A leucine lies at the heart of this site, on a helix of the target, a hemin receptor from Alphaproteobacteria. Facing it is an 81-residue minibinder. The structures and binding effects described here may be plausible, but all are computed, not measured.

Target sequence: MTPDQIALVKSTFVYAIPISDAVATDFYDRLFAQCPHLRAMFAKDMAAQRQKLMLTLTAIVTDLDNLDRLVPMVTELARRHVGYGVRDEHYAPVATALIETLRQALGARFTPAVEAAWGAAYGVLSNAMIQAVRMAA

Starting binder: MSLKERLDEISEKIAQKIISFKFDDEEQRKELKDLGKEFLEVYRKYKKEGGYDEVIEGWYQFAEILLILLSEDFDFSKIFQ

Predicted structure:
């Protein structure tokens, strides 16, 4: 990611903050519509799950320019997802759900440059998660 | 200044800090943590007086997340249990 892309992610993320629960709700609605079988991997308390999503997203966004903190955080995230049964093929549907959720939430602020920045951020995250699992194996 | 106006002002400060935030900058962590605490203190008074605003409710949810994230005993592994 470029410094400009990191700045775009951070500056647009703050517009999602006041609608965090709606953002998380829309994300899971889209994900489960694409991949209904993933629903079984999540706890019954979806309110708690939505809070965990926003906590995770906040932690990642704030550390996008700090690899010393980002890499250990992503490694732990990857280990947890393997325990839940998440496989490499699940990262593409997650990307689709995330991007479309942000498109809806950000509206006119979701320019092609902003979309590319969020796509690049997810690409870095998902690649690091996949590598973390492969190295641990 | 009204409690609502105070909450709006604090949330704007939090937003500004997040855009340039560096987690390993101890001074920035303290500033952001203090803003989150201030938001929650004013929010309690606002709700006790019967206040409601959808944007403020969203910032309340985020302030709770922020204090968890910035706590000294924060353990990232606990998020994913």
């Amino acid at each position: 990611m470029t410094p400009d892309q990191i700045a775009l992610v951070k500056s647009t993320f703050v517009y999602a903050i006041p609608i965090s629960d709606a953002v998380a709700t829309d994300f899971y609605d889209r994900l489960f519509a694409q991949c209904p079988h993933l629903r079984a991997m999540f706890a019954k308390d979806m309110a708690a799950q939505r809070q965990k999503l926003m906590l995770t997203l906040t932690a990642i966004v704030t550390d996008l320019d700090n690899l010393d903190r980002l890499v250990p955080m992503v490694t732990e995230l990857a280990r947890r997802h393997v325990g839940y049964g998440v496989r490499d093929e699940h990262y593409a549907p997650v990307a689709t759900a995330l991007i479309e959720t942000l498109r809806q939430a950000l509206g006119a602020r979701f320019t092609p440059a902003v979309e590319a920045a969020w796509g690049a951020a997810y690409g870095v995250l998902s690649n690091a998660m996949i590598q973390a699992v492969r190295m641990a194996a | 200044m009204s409690l609502k106006e105070r909450l709006d002002e604090i949330s704007e400060k939090i937003a500004q800090k997040i855009i340039s935030f560096k987690f390993d900058d101890e001074e920035q962590r303290k500033e952001l943590k203090d803003l989150g605490k201030e938001f929650l203190e004013v929010y309690r008074k606002y709700k006790k007086e019967g206040g409601y605003d959808e944007v403020i409710e969203g910032w309340y949810q985020f302030a709770e997340i922020l204090l968890i994230l910035l706590s000294e005993d924060f353990d990232f592994s606990k998020i994913f249990q």

That leucine is the target's Leu55. The binder's third helix lies across it, the first helix meets the target's Val14, and the fourth reaches the target's Met73 and Arg80. Every swap is in the binder, and each variant is built on and compared with the current lead, initially the starting design.

What is your verdict on phenylalanine 76 to methionine with serine 77 to tyrosine: a help, a hindrance, or neither?

Prediction: Neither, really. In the fourth helix, Met76 keeps the target's Met73 and trades Glu76 for Ala59, while Tyr77 replaces a hydrogen bond to the target's Arg80 with packing. The exchanges may balance out, and the lead stays.

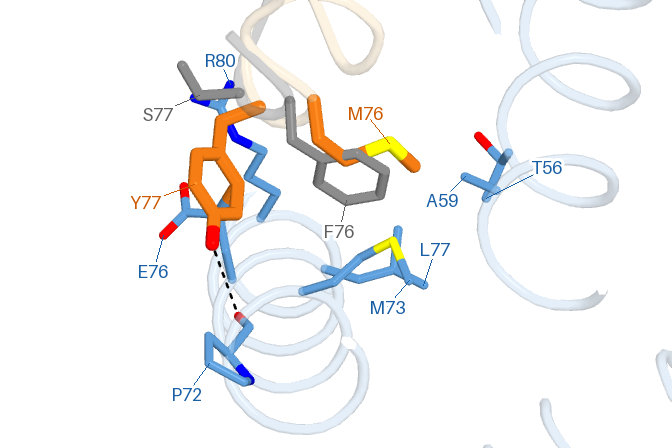
Phenylalanine 76 to methionine and serine 77 to tyrosine near the target's Met73, Glu76 and Arg80, with old side chains gray, new ones orange and target residues blue. These views use one predicted model apiece and draw its polar contacts as dashes; the text counts only contacts that most of the models share.

Does isoleucine 65 to asparagine gain or lose affinity?

Prediction: Neither; affinity is conserved. This third-helix residue gives up the target's Gln51 and Met54 but still meets Leu55. A hydrophobic side chain seems optional here, though the swap is not kept.

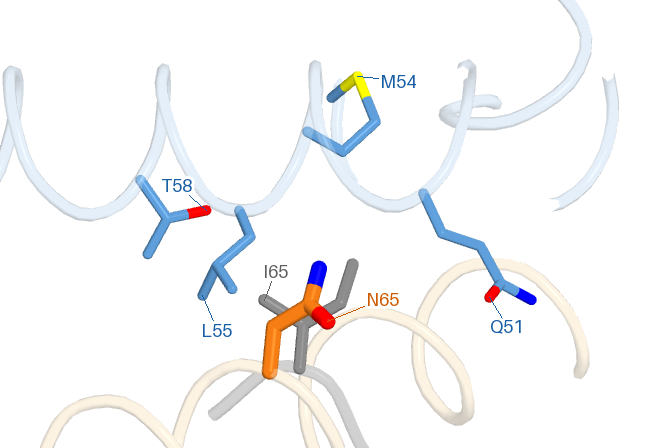
Isoleucine 65 to asparagine beside the target's Gln51, Met54 and Leu55.

Do alanine 15 to glutamine, isoleucine 68 to leucine and glutamine 81 to arginine disrupt association?

Prediction: Yes, association is disrupted. Gln15 still touches the target's Val14, but Leu68 nearly loses the target's Leu55, and the terminal Arg81 brings positive charge near the target's Arg80. Looser packing or repulsion could be responsible.

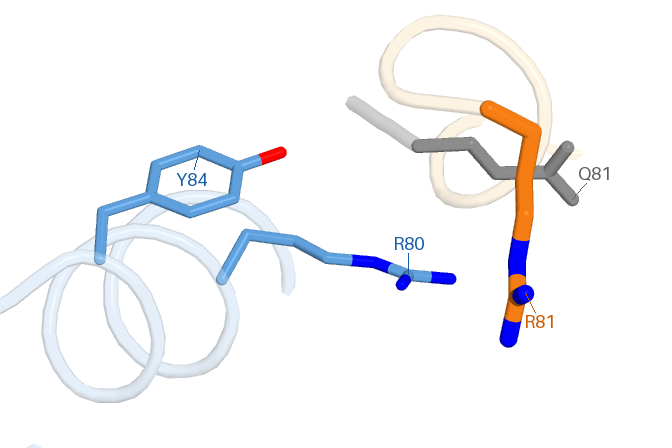
Glutamine 81 to arginine near the target's Arg80 and Tyr84.

Could valine 55 to glutamate with serine 77 to tyrosine boost binding?

Prediction: No, binding likely stays level. Glu55, in the third helix, moves onto the target's Pro18. Tyr77 keeps the backbone hydrogen bond to the target's Arg80, adds one to the Pro72 backbone and reaches Met73. The extra contacts bring no evident benefit, so the lead stands.

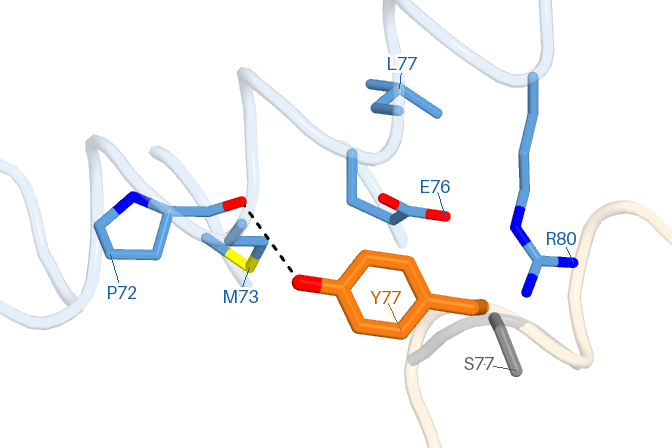
Serine 77 to tyrosine among the target's Pro72, Met73, Glu76 and Arg80.

Assume glutamate 64 to aspartate and isoleucine 68 to valine are introduced. Does binding drop?

Prediction: Yes, it drops. Both third-helix side chains shorten. Asp64 loses a faint touch on the target's Gln51, and Val68 still meets the target's Leu55, perhaps less snugly. Both replacements also tend to be poorer helix formers.

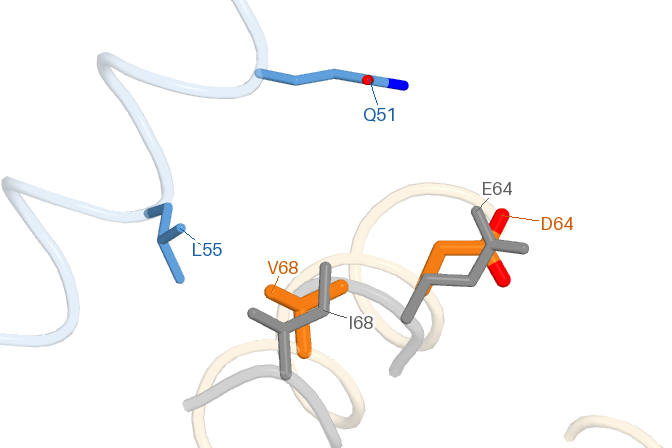
Glutamate 64 to aspartate and isoleucine 68 to valine by the target's Gln51 and Leu55.

How do alanine 15 to phenylalanine, phenylalanine 23 to glutamate and phenylalanine 76 to lysine alter the interaction?

Prediction: It is greatly diminished. No reliable bound arrangement emerges, so new contacts cannot be read. Rings that rested on the target's Arg69 and Met73 become charged side chains, and bulk arrives beside its Val14; any of these could be costly.

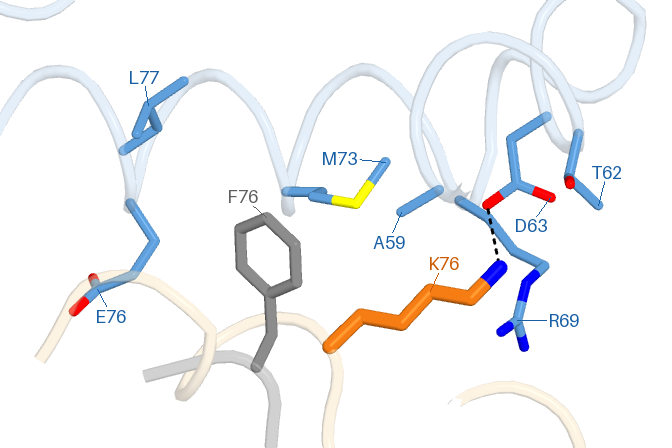
Phenylalanine 76 to lysine, with the target's Ala59, Met73 and Glu76.

Is phenylalanine 21 to isoleucine a help, a hindrance, or neither?

Prediction: A help. This residue, in the loop after the first helix, leaves the target's Thr62 and makes a backbone hydrogen bond to its Lys10. The smaller, branched side chain may let the loop settle differently. This variant becomes the current lead.

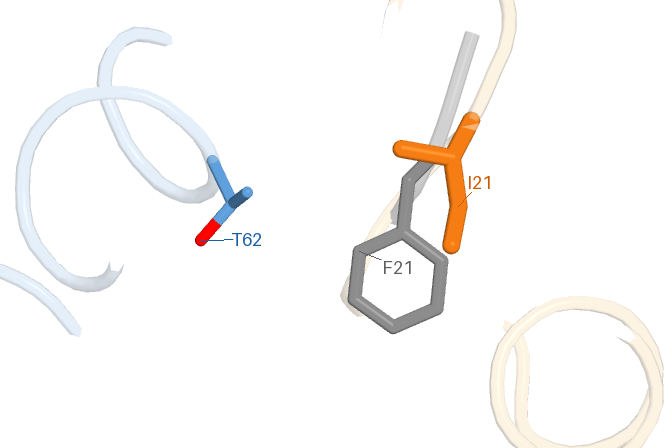
Phenylalanine 21 to isoleucine near the target's Thr62.

Is affinity gained or lost with valine 55 to tryptophan and leucine 69 to asparagine?

Prediction: Much affinity is lost. Trp55 rests on the target's Pro18. In the same helix, Leu69 covered the target's Leu55, Thr58 and Ala59; Asn69 keeps only Ala59, adding a backbone hydrogen bond to the target's Arg69. That bond probably cannot replace the hydrophobic cover, though the bulky tryptophan may contribute.

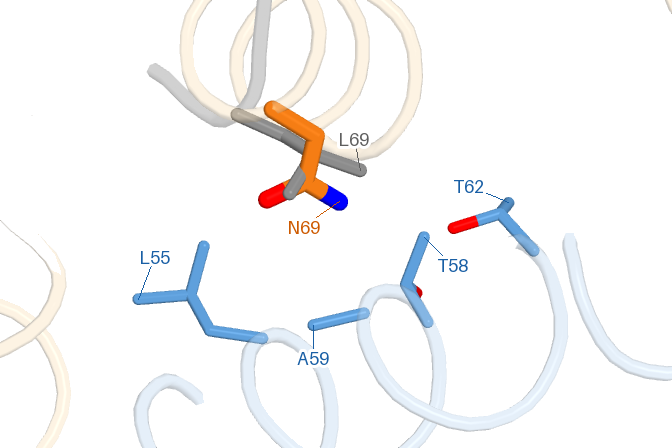
Leucine 69 to asparagine facing the target's Leu55, Thr58 and Ala59.

Is association disrupted by alanine 15 to leucine with tryptophan 59 to leucine?

Prediction: Yes, severely. Leu15 extends from the target's Val14 to Ile17, while third-helix position 59 loses Ile17 and keeps only Pro18. A broad ring may cover that nonpolar pair better than leucine can.

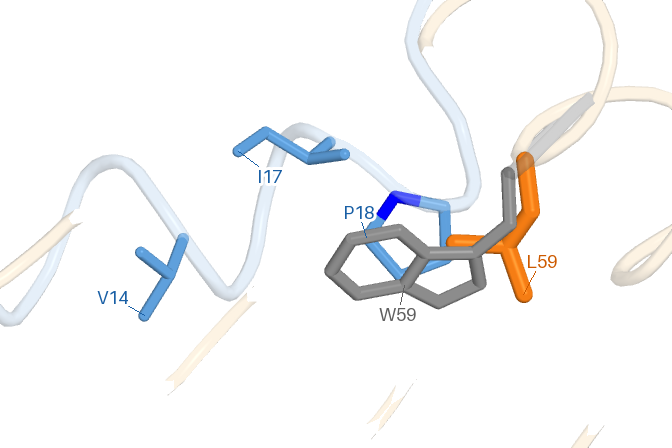
Tryptophan 59 to leucine beside the target's Ile17 and Pro18.

Could phenylalanine 62 to leucine with phenylalanine 80 to tryptophan strengthen binding?

Prediction: No, it likely weakens. Leu62, in the third helix, retains the target's Ile17 and Thr58 but loses Phe13. Trp80, in the fourth, adds the target's Lys52, while the binder's Ile68 slips off Leu55. Either size change could unsettle the fit.

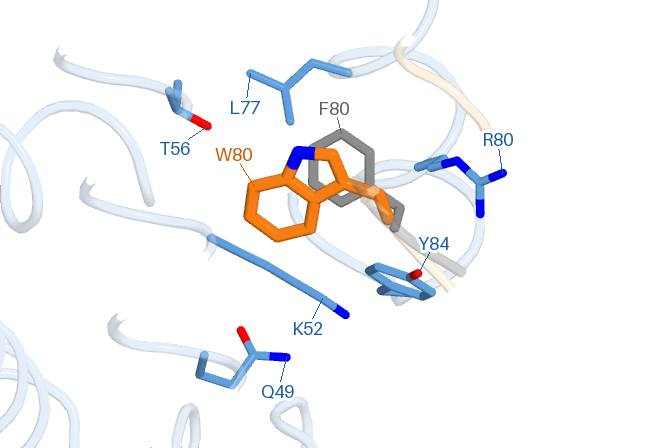
Phenylalanine 80 to tryptophan among the target's Lys52, Leu77 and Arg80.

Suppose phenylalanine 80 to isoleucine comes alone. Does binding fall?

Prediction: No, it stays level. Ile80 preserves packing on the target's Leu77 and Arg80 and adds Tyr84, suggesting that a nonpolar side chain suffices without a ring. The lead is unchanged.

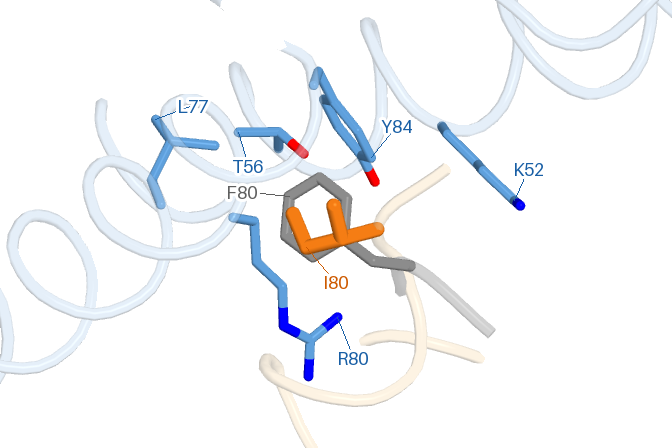
Phenylalanine 80 to isoleucine by the target's Leu77, Arg80 and Tyr84.

What do isoleucine 21 to leucine, isoleucine 68 to methionine and glutamine 81 to glutamate do to the interaction?

Prediction: They diminish it. Leu21 drops the hydrogen bond to the target's Lys10 and returns to Thr62, Met68 leaves the target's Leu55, and Glu81 remains peripheral. Every variant replacing the binder's Ile68 has fared worse, though always alongside other swaps.

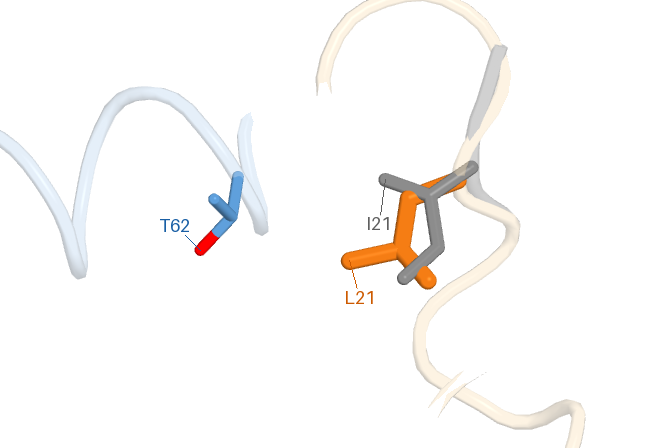
Isoleucine 21 to leucine next to the target's Thr62.

How would you judge tryptophan 59 to tyrosine with phenylalanine 76 to leucine?

Prediction: A help. Tyr59 keeps a ring on the target's Ile17 and Pro18. Leu76 holds the target's Thr56 and Met73 but releases Ala59, Glu76 and Leu77. The contacts do not explain the gain, and both swaps enter the current lead.

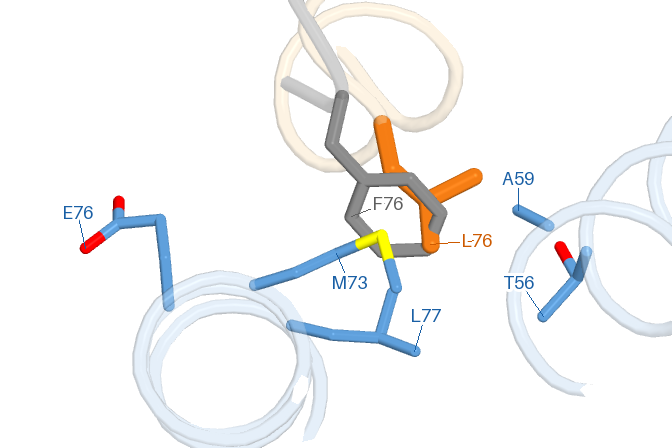
Phenylalanine 76 to leucine near the target's Thr56, Met73 and Glu76.

Does a variant with isoleucine 18 to tryptophan, phenylalanine 23 to methionine and valine 55 to alanine gain or lose affinity?

Prediction: It gains affinity. In the first helix, Ile18 met only the target's Val14; Trp18 also spans Lys10, Phe13 and Val61 and hydrogen-bonds to Thr62. Met23 keeps the target's Thr62 and trades Asp63 for Arg69, and Ala55 stays on its Pro18. The binder's Ile21 loses its bond to Lys10. Tryptophan's large, mostly nonpolar face is a tempting explanation, but is not tested alone. All three swaps carry forward.

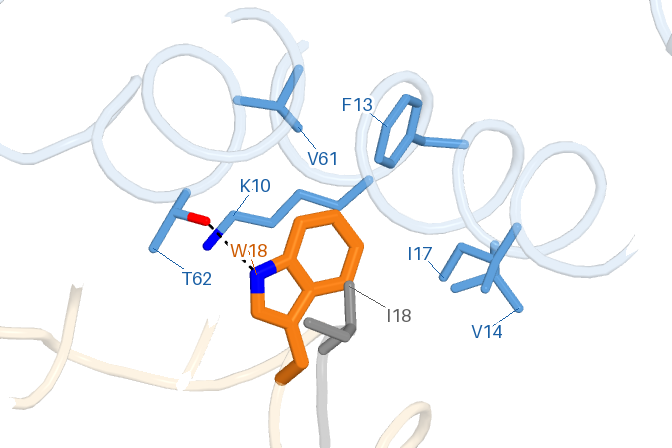
Isoleucine 18 to tryptophan among the target's Lys10, Phe13, Val14, Val61 and Thr62.

Do isoleucine 21 to glutamine, glycine 58 to alanine and isoleucine 79 to lysine disturb association?

Prediction: Yes, badly, although Gln21 restores the bond to the target's Lys10. Ala58 adds a methyl group against the target's Pro18, where the third helix may have little room. Lys79, in the fourth helix, largely abandons the target's Leu55 and brings like charge toward its Lys52.

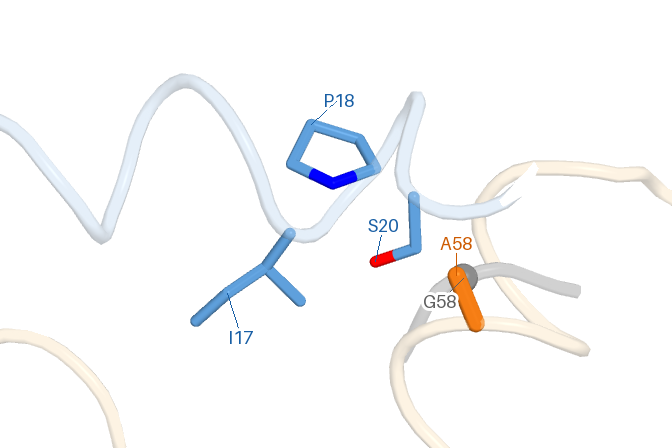
Glycine 58 to alanine facing the target's Ile17, Pro18 and Ser20.

Might isoleucine 19 to leucine with isoleucine 65 to asparagine boost binding?

Prediction: Yes, it likely does. Leu19, in the first helix, keeps the target's Lys10 and Val14 but leaves Ser11. Asn65 releases the target's Met54, and the binder's Ile68 regains Leu55. Asparagine alone was neutral earlier, which hints at the leucine, but the surroundings have since changed. This becomes the current lead.

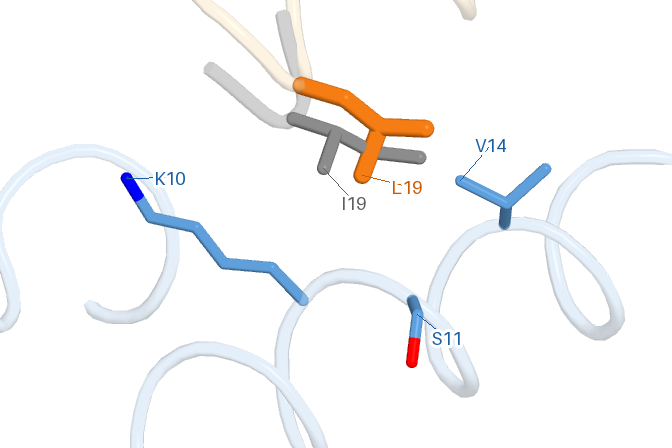
Isoleucine 19 to leucine beside the target's Lys10, Ser11 and Val14.

With leucine 67 to valine and serine 77 to glutamate in place, does binding drop?

Prediction: No, it stays level. Position 67 has no lasting target contact before or after. Glu77 sits near the target's like-charged Glu76, but this edge position appears forgiving. Neither swap is kept.

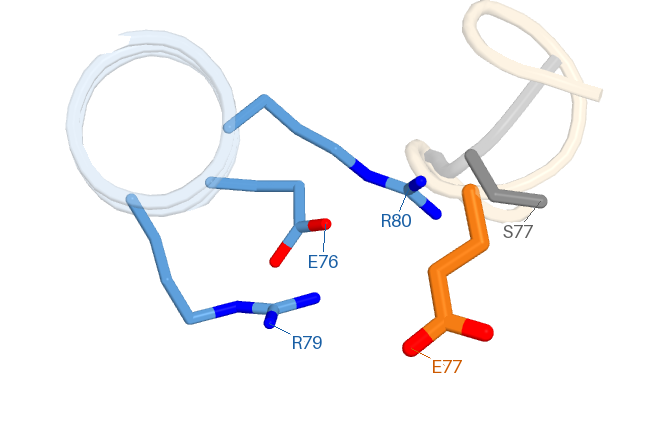
Serine 77 to glutamate near the target's Glu76 and Arg80.

How does the interaction respond to glycine 58 to serine, leucine 69 to phenylalanine and isoleucine 79 to leucine?

Prediction: It is greatly diminished. Ser58 gains hydrogen bonds to the target's backbone at Pro18 and Ser20, and Leu79 stays on its Leu55. Phe69 shifts from the target's Thr58 toward Thr62, and the binder's Ile68 loses Leu55. Added bulk at 58 or 69 may displace the third helix.

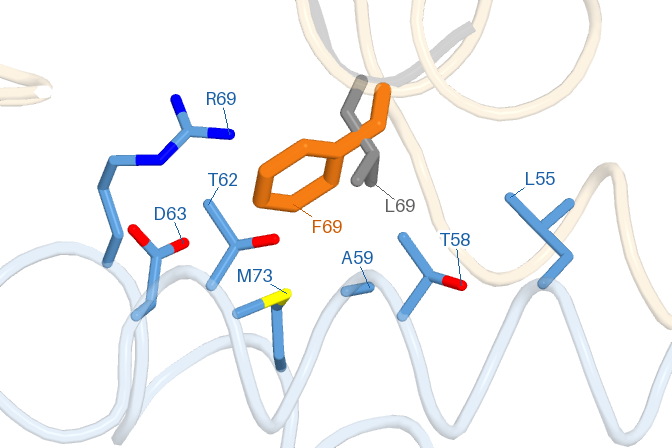
Leucine 69 to phenylalanine among the target's Thr58, Ala59, Thr62 and Arg69.

Do alanine 15 to leucine, tyrosine 60 to alanine and aspartate 75 to threonine help or hinder?

Prediction: Neither, really, and the lead holds. Leu15 sits more fully on the target's Val14, while positions 60 and 75 remain out of steady contact. Leucine's tolerance here suggests that its earlier pairing suffered mainly from losing the ring at 59.

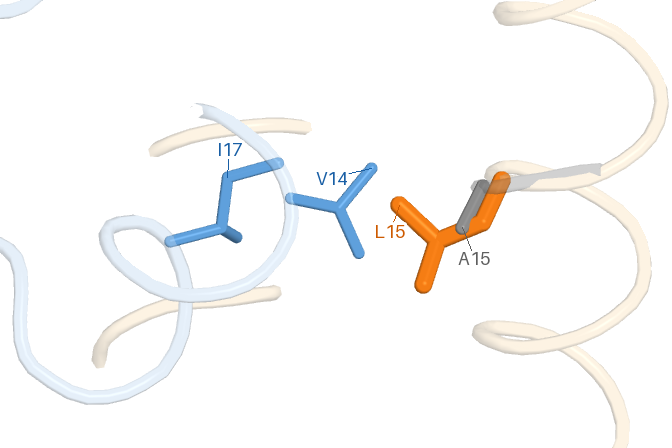
Alanine 15 to leucine by the target's Val14 and Ile17.

The best design overall carries Trp18, Leu19, Ile21, Met23, Ala55, Tyr59, Asn65 and Leu76. It is predicted to bind far better than the start, with a confidently modelled interface.

Final binder: MSLKERLDEISEKIAQKWLSIKMDDEEQRKELKDLGKEFLEVYRKYKKEGGYDEAIEGYYQFAENLLILLSEDFDLSKIFQ

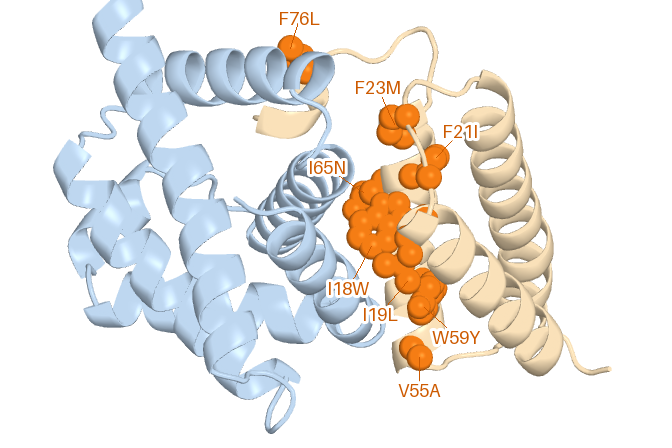
The final complex, with the target pale blue, the binder pale orange and side chains that differ from the start as orange spheres.

What does this target want? The predictions favor broad, mostly nonpolar coverage. That means tryptophan at binder position 18 and leucine at 19 around the target's Lys10 and Val14, and aromatic rings at 59 and 62 over its Ile17. They favor isoleucines at 68 and 79 against the target's Leu55, leucine at 69 over its Thr58 and Ala59, and nonpolar side chains at 76 and 80 by its Met73 and Leu77. In the binder's loop, isoleucine at 21 is the only gain traced to a single swap; the other preferences rest largely on combinations.

Binder positions 65 and 77 tolerate polar residues. The predictions discourage adding a side chain at Gly58, placing lysine at 76 or 79, putting arginine beside the target's Arg80, and giving up hydrophobic packing for a hydrogen bond.